# Nanobody variants against a ubiquitin-like domain

The target was a ubiquitin-like domain-containing protein from Endopterygota.

Target sequence: MSDEKKGESEHINLKVLGQDNAIVQFKIKKHTPLRKLMNAYCDRAGLSMQVVRFRFDGQPINENDTPTSLEMEEGDTIEVYQQQTGGVSLV

Starting nanobody (VHH), numbered sequentially along the chain: QVQLQESGGGLVQPGGSLRLSCAASGFTFSSYAMSWVRQAPGEGREWVSRIGANGGPRYYADSVKGRFTIARDNVKNTLYLLMDSLKSDDTAVYYCARPENPYLVDDAKEYWGQGTQVTVSS

In silico complex, binder last:
Amino acid sequence: MSDEKKGESEHINLKVLGQDNAIVQFKIKKHTPLRKLMNAYCDRAGLSMQVVRFRFDGQPINENDTPTSLEMEEGDTIEVYQQQTGGVSLV
Amino acid sequence: QVQLQESGGGLVQPGGSLRLSCAASGFTFSSYAMSWVRQAPGEGREWVSRIGANGGPRYYADSVKGRFTIARDNVKNTLYLLMDSLKSDDTAVYYCARPENPYLVDDAKEYWGQGTQVTVSS
Repeated sequence: MSDEKKGESEHINLKVLGQDNAIVQFKIKKHTPLRKLMNAYCDRAGLSMQVVRFRFDGQPINENDTPTSLEMEEGDTIEVYQQQTGGVSLV
Repeated sequence: QVQLQESGGGLVQPGGSLRLSCAASGFTFSSYAMSWVRQAPGEGREWVSRIGANGGPRYYADSVKGRFTIARDNVKNTLYLLMDSLKSDDTAVYYCARPENPYLVDDAKEYWGQGTQVTVSS
């Protein structure tokens, strides 16, 4: 039973799953552009947004998508994969 | 305990250069994006620059682009700010900052050090 503010929760927890199977959990407001979550992940992982891609339910996440616009729910998972072809090192 | 200790400030003439350092301890430095913020006398704190945990990506406020360079050494647990072409408007106390909760996307709360004074005067 949830008795917290009904329909007023502004945040959800989302999992970000990397290709190494590590999971990092973030909390984000439902109307915040997912670009901010993707930036936070990349900042923490030391990755460039240009060489990674983010997917939800198998579909690419666009920079202006929000948890609400993609109908995300608490505990949903975003998948990250690298899109590297030119031999650029990201380490 | 999270500890951040800034150093390298001083008095410099307009057009001069300084390198600020921030020694970090009490946490896994290489796991955190780090920032520089500054506070001029009588003003609020102003974000200056940010660097990702592994040294990329790097971001700068418009007021310092092209003049300042942020860098980090994850072996020495040290954050740097290389300041060139200094102007009187750069006079401030400079702080290095680490997010308090890097997992809360919308939270701007940060740990700061004691700061180091930079004074640019002719």

All structures and outcomes were computed, and none was confirmed by experiment.

## CDR2 near target D43

The first mutant, A53R+P57W in CDR2, ranked far lower than the starting design. Binder A53 had formed a backbone-to-backbone hydrogen bond with target D43, while binder P57 had only grazed target C42, D43 and L47. The mutant could not be placed on the target with confidence. Two bulky side chains may have crowded a loop that approached the target helix closely, although their effects could not be separated. The starting design remained the current lead.

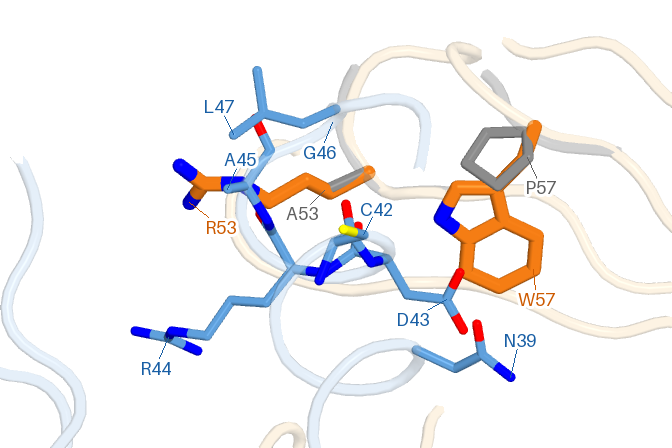
A53R+P57W laid onto the earlier pose near target N39, C42, D43, R44, A45, G46 and L47, with old side chains in gray, new ones in orange and target residues in blue. Only one of the repeated predictions is pictured each time, with dashes for its possible hydrogen bonds; the text follows the consensus of the predictions, so the two can differ.

## CDR3 along the target strand

Y103S, in CDR3, ranked about level with the current lead and was not kept. The tyrosine had rested against target V24, F26 and R44, with a hydrogen bond to R44 and a backbone pairing with target K27. Serine gave up the packing but preserved those bonds and added one to the backbone of target Q25, while binder P102 came into contact with target R44. These gains may have offset the loss of the ring.

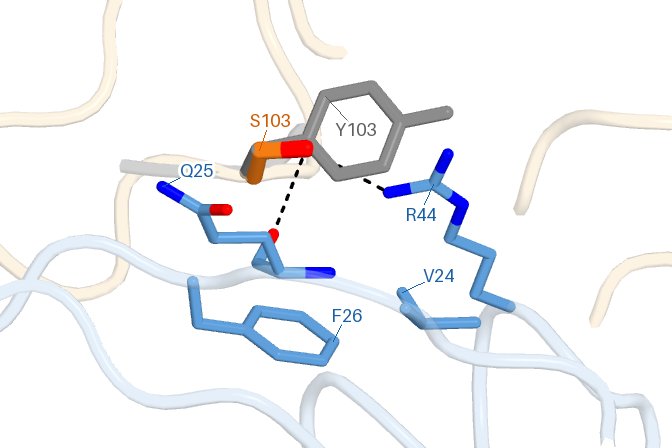
Y103S beside target V24, Q25, F26 and R44.

Y103A likewise made no appreciable difference to the prediction, and the current lead retained its tyrosine. Of the earlier contacts at this position, alanine kept only the backbone hydrogen bond with target K27. This suggested that the main chain at binder position 103 mattered more than the side chain, however well engaged the ring had appeared.

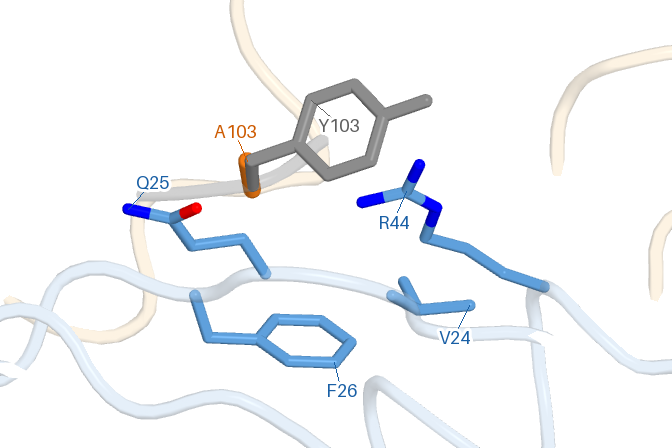
Y103A with target V24, Q25, F26 and R44.

At the next CDR3 position, L104D was computed to be favorable and became the current lead. Leucine had lain against target K27 without offering a partner for its positive charge. Aspartate maintained that contact and added a salt bridge to the same lysine. A lysine presents both a hydrocarbon stem and a charged tip, and the gain probably came from engaging the charge as well.

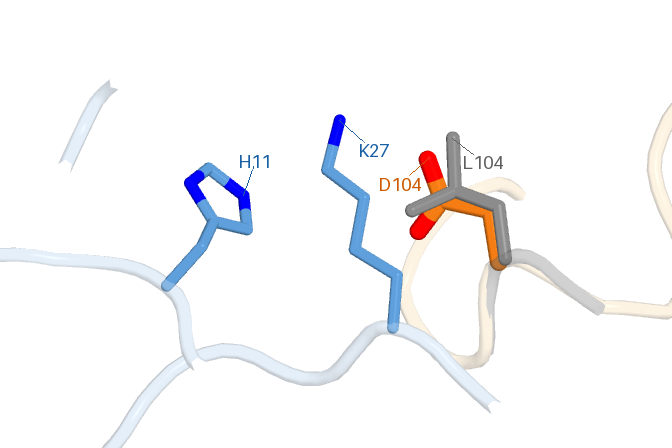
L104D with target K27 and H11.

## CDR2 at the target helix and adjoining loop

The CDR2 mutation P57V left the ranking essentially unchanged and was not carried forward. In the current lead, the proline sat against target G46, L47 and S48, in the loop following the helix. Valine still reached L47 and S48, so another compact, nonpolar side chain appeared to be an adequate substitute.

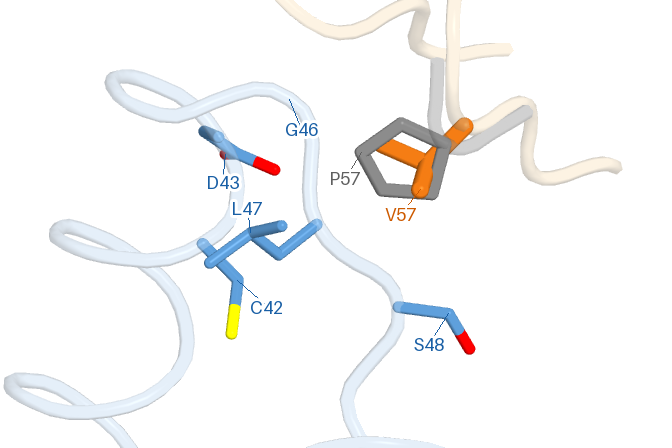
P57V near target C42, D43, G46, L47 and S48.

P57K came out far behind in the prediction, and proline stayed. Lysine remained against target G46 and L47 but lost S48, a modest change that did not by itself explain so large a drop. Given the tolerance for valine, the cause was more plausibly the length, flexibility or charge of lysine than the absence of the proline ring.

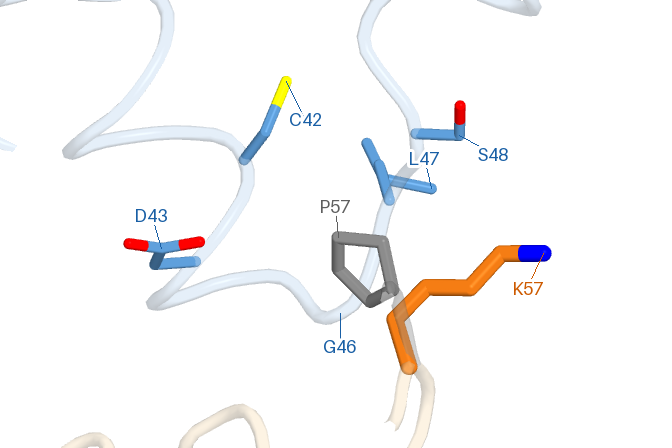
P57K near target C42, D43, G46, L47 and S48.

The calculation strongly disfavored R50Y, also in CDR2. Binder R50 had leaned on target D43 and formed a salt bridge with it, and the tyrosine mutant yielded no reliable model of the complex. Tyrosine can donate a hydrogen bond, but it lacks the positive charge and flexible reach that suit arginine to a carboxylate. Loss of that pairing was the likely cause, and R50 was retained.

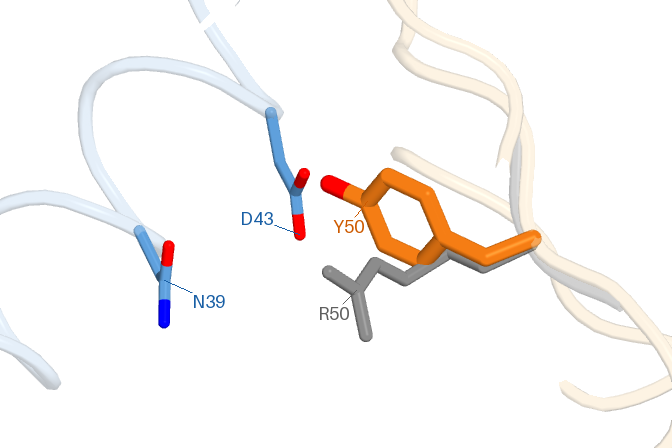
R50Y superimposed on the earlier pose, with target N39 and D43.

## CDR3 between the target strand and helix

V105W, in CDR3, ranked far lower than the current lead and was set aside. The valine had nestled among target F26 and I28 on the strand and K36 and L37 on the helix, while its backbone hydrogen-bonded to that of target K27. With tryptophan, the position of the nanobody became uncertain. The largely hydrophobic pocket was probably too small for an indole ring, and overfilling it could also have pulled the paired backbones apart.

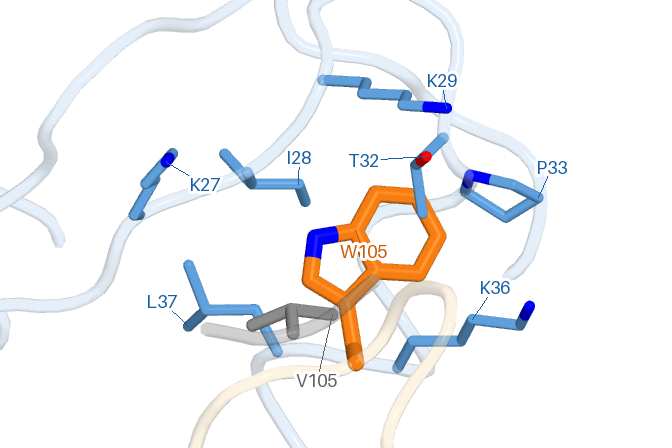
V105W laid onto the earlier pose among target K27, I28, K29, T32, P33, K36 and L37.

## Around target G46, D43 and K27

G56T, in CDR2, came out ahead in the prediction and joined L104D in the current lead. Glycine had made only glancing contact with target G46 and L47, whereas threonine formed a hydrogen bond to the backbone of G46. Exposed backbone in a loop is a natural partner for a short polar residue, and the new bond plausibly accounted for the gain.

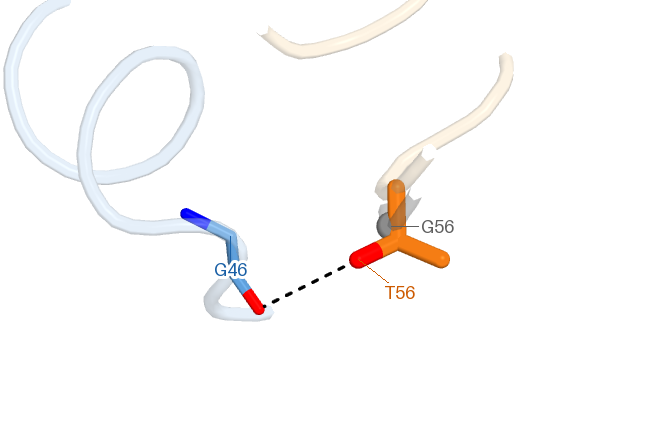
G56T next to target G46.

The double mutant R50Y+D104Q was computed to be highly unfavorable and was not adopted. It removed the charges behind the salt bridges from binder R50 to target D43 and from binder D104 to target K27, and no dependable pose emerged. Because R50Y alone had already caused a large drop, the result said little about glutamine at position 104.

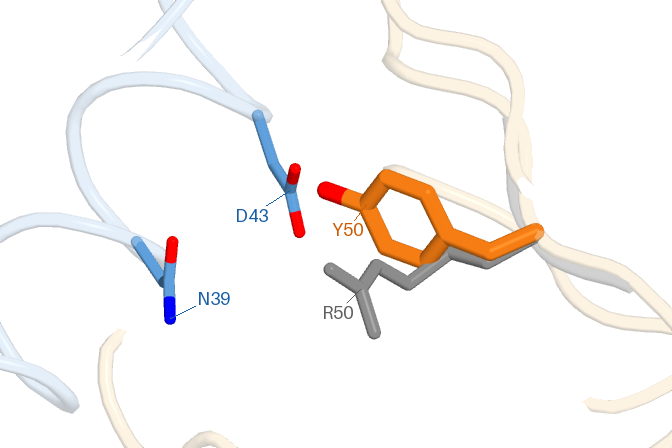
R50Y from the double mutant, laid onto the earlier pose with target N39 and D43.

R50Y alone, now in the background containing T56, again ranked far lower. This time the model showed a shifted nanobody, with the salt bridge to target D43 gone and the tyrosine making no consistent contact. Binder A33 lost its packing against D43, binder A53 its backbone bond to the same residue, and binder T56 its bond to target G46. A new backbone hydrogen bond from binder S31 to target K27 evidently did not compensate. R50, which stayed in the current lead, thus appeared to hold a whole group of neighboring contacts in register.

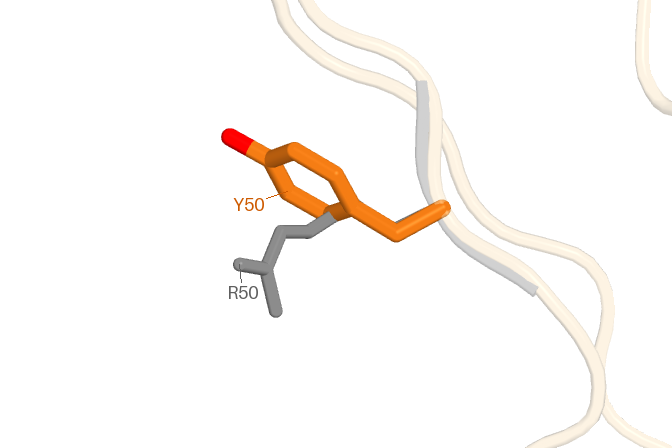
R50Y with the old binder laid onto the new pose and no target residue near enough to be drawn.

## CDR2 and CDR3 across the strand and helix

Y59L+V105I was neutral in the calculation, leaving the current lead as it was. In CDR2, binder Y59 had only brushed target D43, and leucine found no persistent partner. In CDR3, isoleucine reproduced the contacts of valine with target F26, I28, K36 and L37, along with the backbone bond to K27. The pocket therefore seemed to accept a slightly larger branched aliphatic residue, although neither mutation was examined alone.

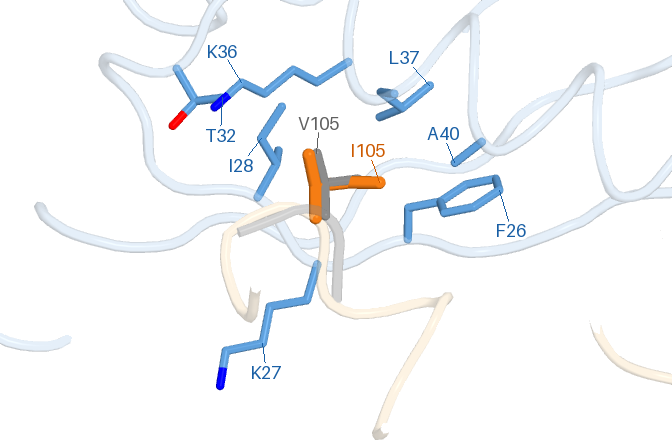
V105I among target F26, K27, I28, T32, K36, L37 and A40.

P57K+Y103A came out far behind the current lead and was dropped. Binder P57 had been touching target G46, and binder Y103 had contacted target V24, F26, K27 and R44. The mutant complex was too uncertain for new contacts to be assigned. The earlier single mutants pointed to lysine as the probable cause, since P57K had been strongly disfavored and Y103A had changed little.

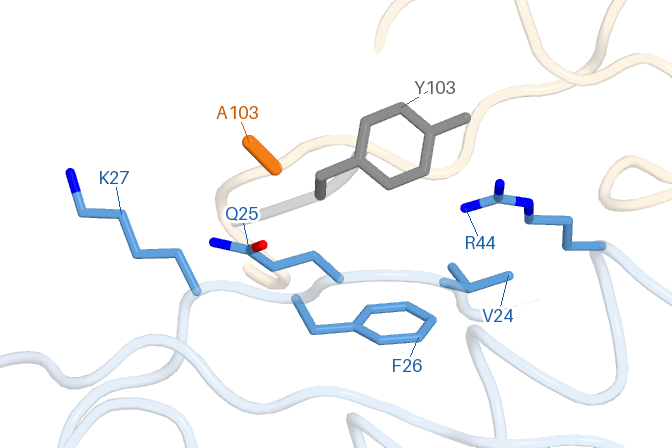
Y103A from the double mutant, with target V24, Q25, F26, K27 and R44.

With N54F in CDR2, the design ranked about the same, and asparagine was retained. Binder N54 had lain at the fringe of the interface, just within reach of target A45 and G46. Phenylalanine settled against A45 at the end of the helix. An alanine offers little surface to an aromatic ring, which may be why the added contact brought no clear benefit.

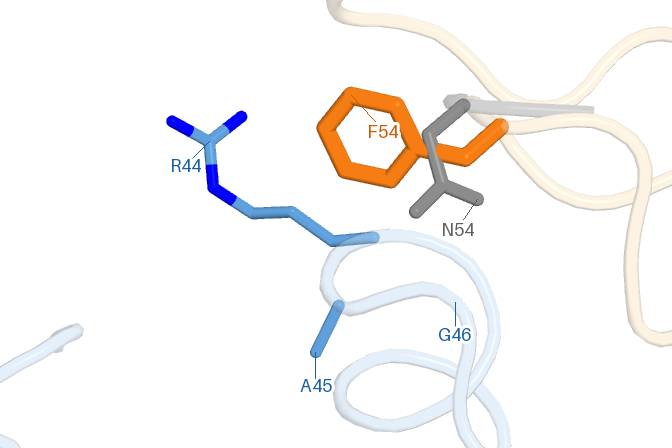
N54F beside target R44, A45 and G46.

A53D+V105W was heavily disfavored by the calculation and did not replace the current lead. Binder A53 had been bonded to the backbone of target D43 and tucked against R44, while binder V105 had occupied the pocket between strand and helix. No trustworthy placement was found for the mutant. An aspartate close to target D43 might have been repelled, but V105W had already been damaging alone and could have explained the whole result.

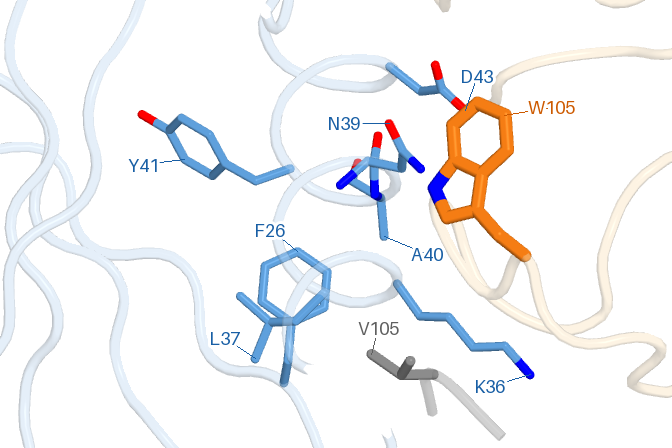
V105W from the double mutant, laid onto the earlier pose with target F26, K36, L37, N39, A40, Y41 and D43.

## CDR1 and CDR2 at the end of the helix

G52N, in CDR2, ranked far lower and was not kept. The glycine had made only marginal contact with target D43, yet replacing it left the model without a well-defined complex. That sparse contact did not explain the size of the effect. One possibility was that the amide side chain fitted poorly between the binder loop and the target helix.

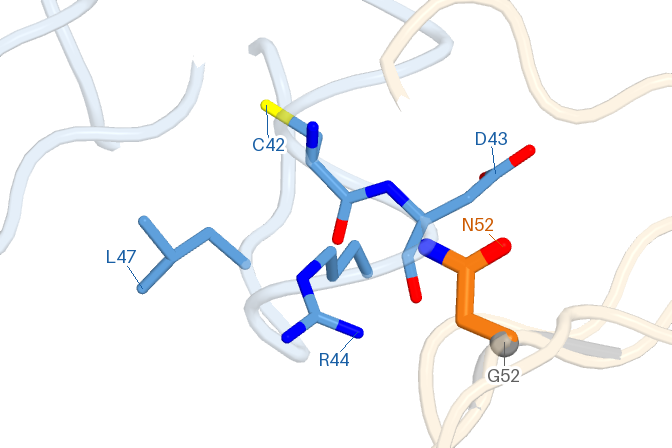
G52N laid onto the earlier pose near target C42, D43, R44 and L47.

G52D was also computed to be very unfavorable, so glycine remained. Here too, the light contact with target D43 gave way to an unresolved pose. Repulsion between carboxylates may have contributed, but neutral asparagine had fared similarly, which suggested a problem with the shape shared by the two side chains.

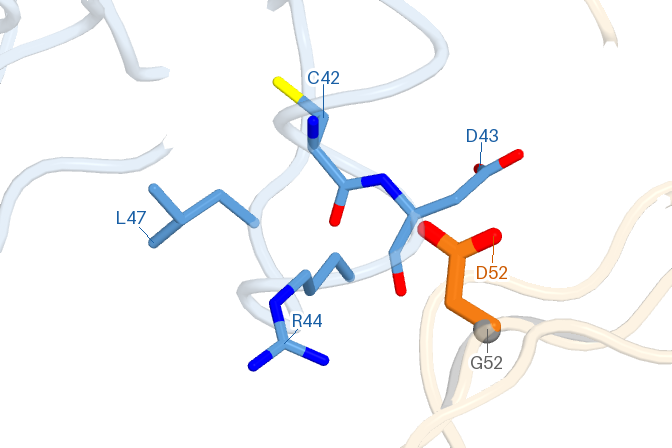
G52D laid onto the earlier pose near target C42, D43, R44 and L47.

S31Y+G52T ranked higher and became the current lead. In CDR1, tyrosine lay against target R44, which serine had scarcely reached; an aromatic ring suits the long stem and flat end of an arginine. In CDR2, threonine made close contact with target D43 and G46. The surroundings adjusted as well: binder P57 exchanged target G46 for S48, binder T56 lost its hydrogen bond to G46, and binder R50 lost its packing against target D43 while keeping the salt bridge.

Neither mutation was isolated, so the credit belonged to the pair. Position 52 could evidently hold a side chain, at least alongside Y31, and the short, branched shape of threonine may have fitted where asparagine and aspartate had not.

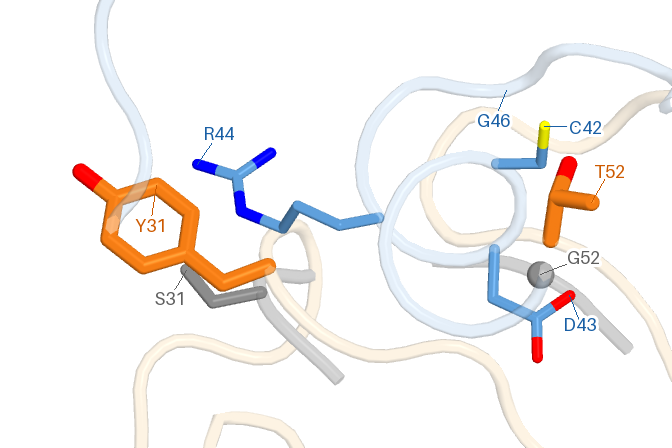
S31Y+G52T with target C42, D43, R44 and G46.

## The target loops at G46 and T32

T56H+D106Y, spanning CDR2 and CDR3, came out far behind in the prediction and was not carried forward. Binder T56 by then only skimmed target G46 and L47. Binder D106 had sat against target K29 and T32, hydrogen-bonding to T32 and to the backbone of K29. The mutant could not be positioned reliably. Replacing a compact hydrogen-bond acceptor with a bulky ring at position 106 was a plausible cause, although an effect of the histidine could not be excluded.

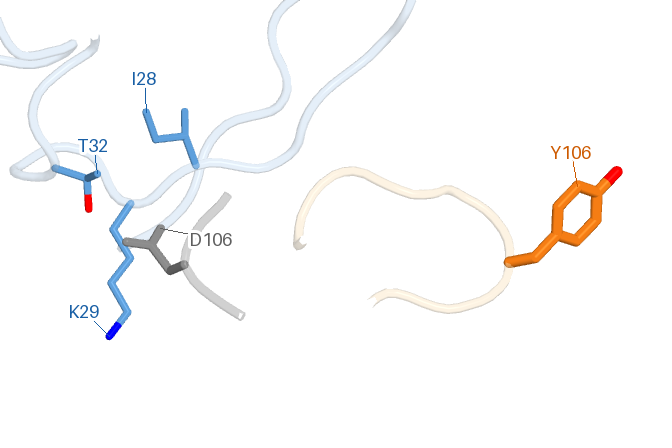
D106Y laid onto the earlier pose beside target I28, K29 and T32.

## The interface as a whole

The best design overall was S31Y+G52T+G56T+L104D. It ranked far higher than the starting nanobody, and its interface was predicted with confidence.

Final sequence: QVQLQESGGGLVQPGGSLRLSCAASGFTFSYYAMSWVRQAPGEGREWVSRITANGTPRYYADSVKGRFTIARDNVKNTLYLLMDSLKSDDTAVYYCARPENPYDVDDAKEYWGQGTQVTVSS

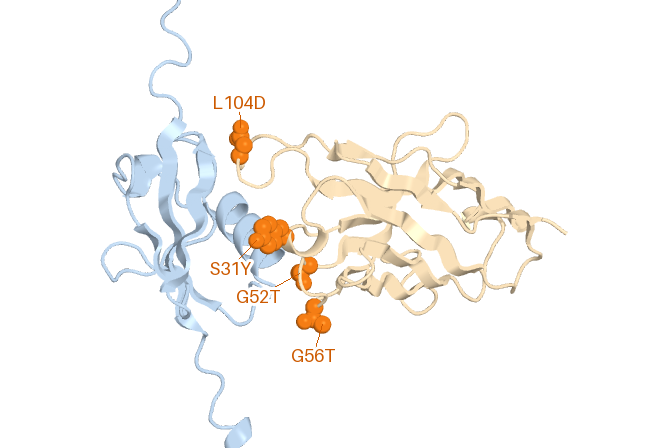
The whole final complex, with the target in pale blue, the binder in pale orange and the side chains that differ from the start as orange spheres.

Along the target strand, the predictions favored a CDR3 whose backbone paired with target K27 through binder positions 103 and 105. The side chain at 103 was permissive, with tyrosine, serine and alanine ranking alike. Position 104 did better with an aspartate facing target K27 than with leucine. Position 105 called for a branched aliphatic residue, valine or apparently isoleucine, in the pocket formed by target F26, I28, K36 and L37. Binder D106 completed this side with hydrogen bonds to target K29 and T32.

At the helix, the predictions favored arginine at binder position 50 as the partner for target D43, with the small binder residues A33 and A53 close by. Binder Y31 and T52 were favored as a pair, and a compact proline or valine suited position 57. Threonine at 56 helped when introduced, although its hydrogen bond did not persist in the final model. The peripheral positions 54 and 59 seemed to matter little.

The calculations argued most clearly against tyrosine in place of binder R50, tryptophan at 105, lysine at 57, and asparagine or aspartate at 52. Charged residues at 53, histidine at 56, tryptophan at 57, glutamine at 104 and tyrosine at 106 appeared only in disfavored double mutants, so the case against each of them remained less certain.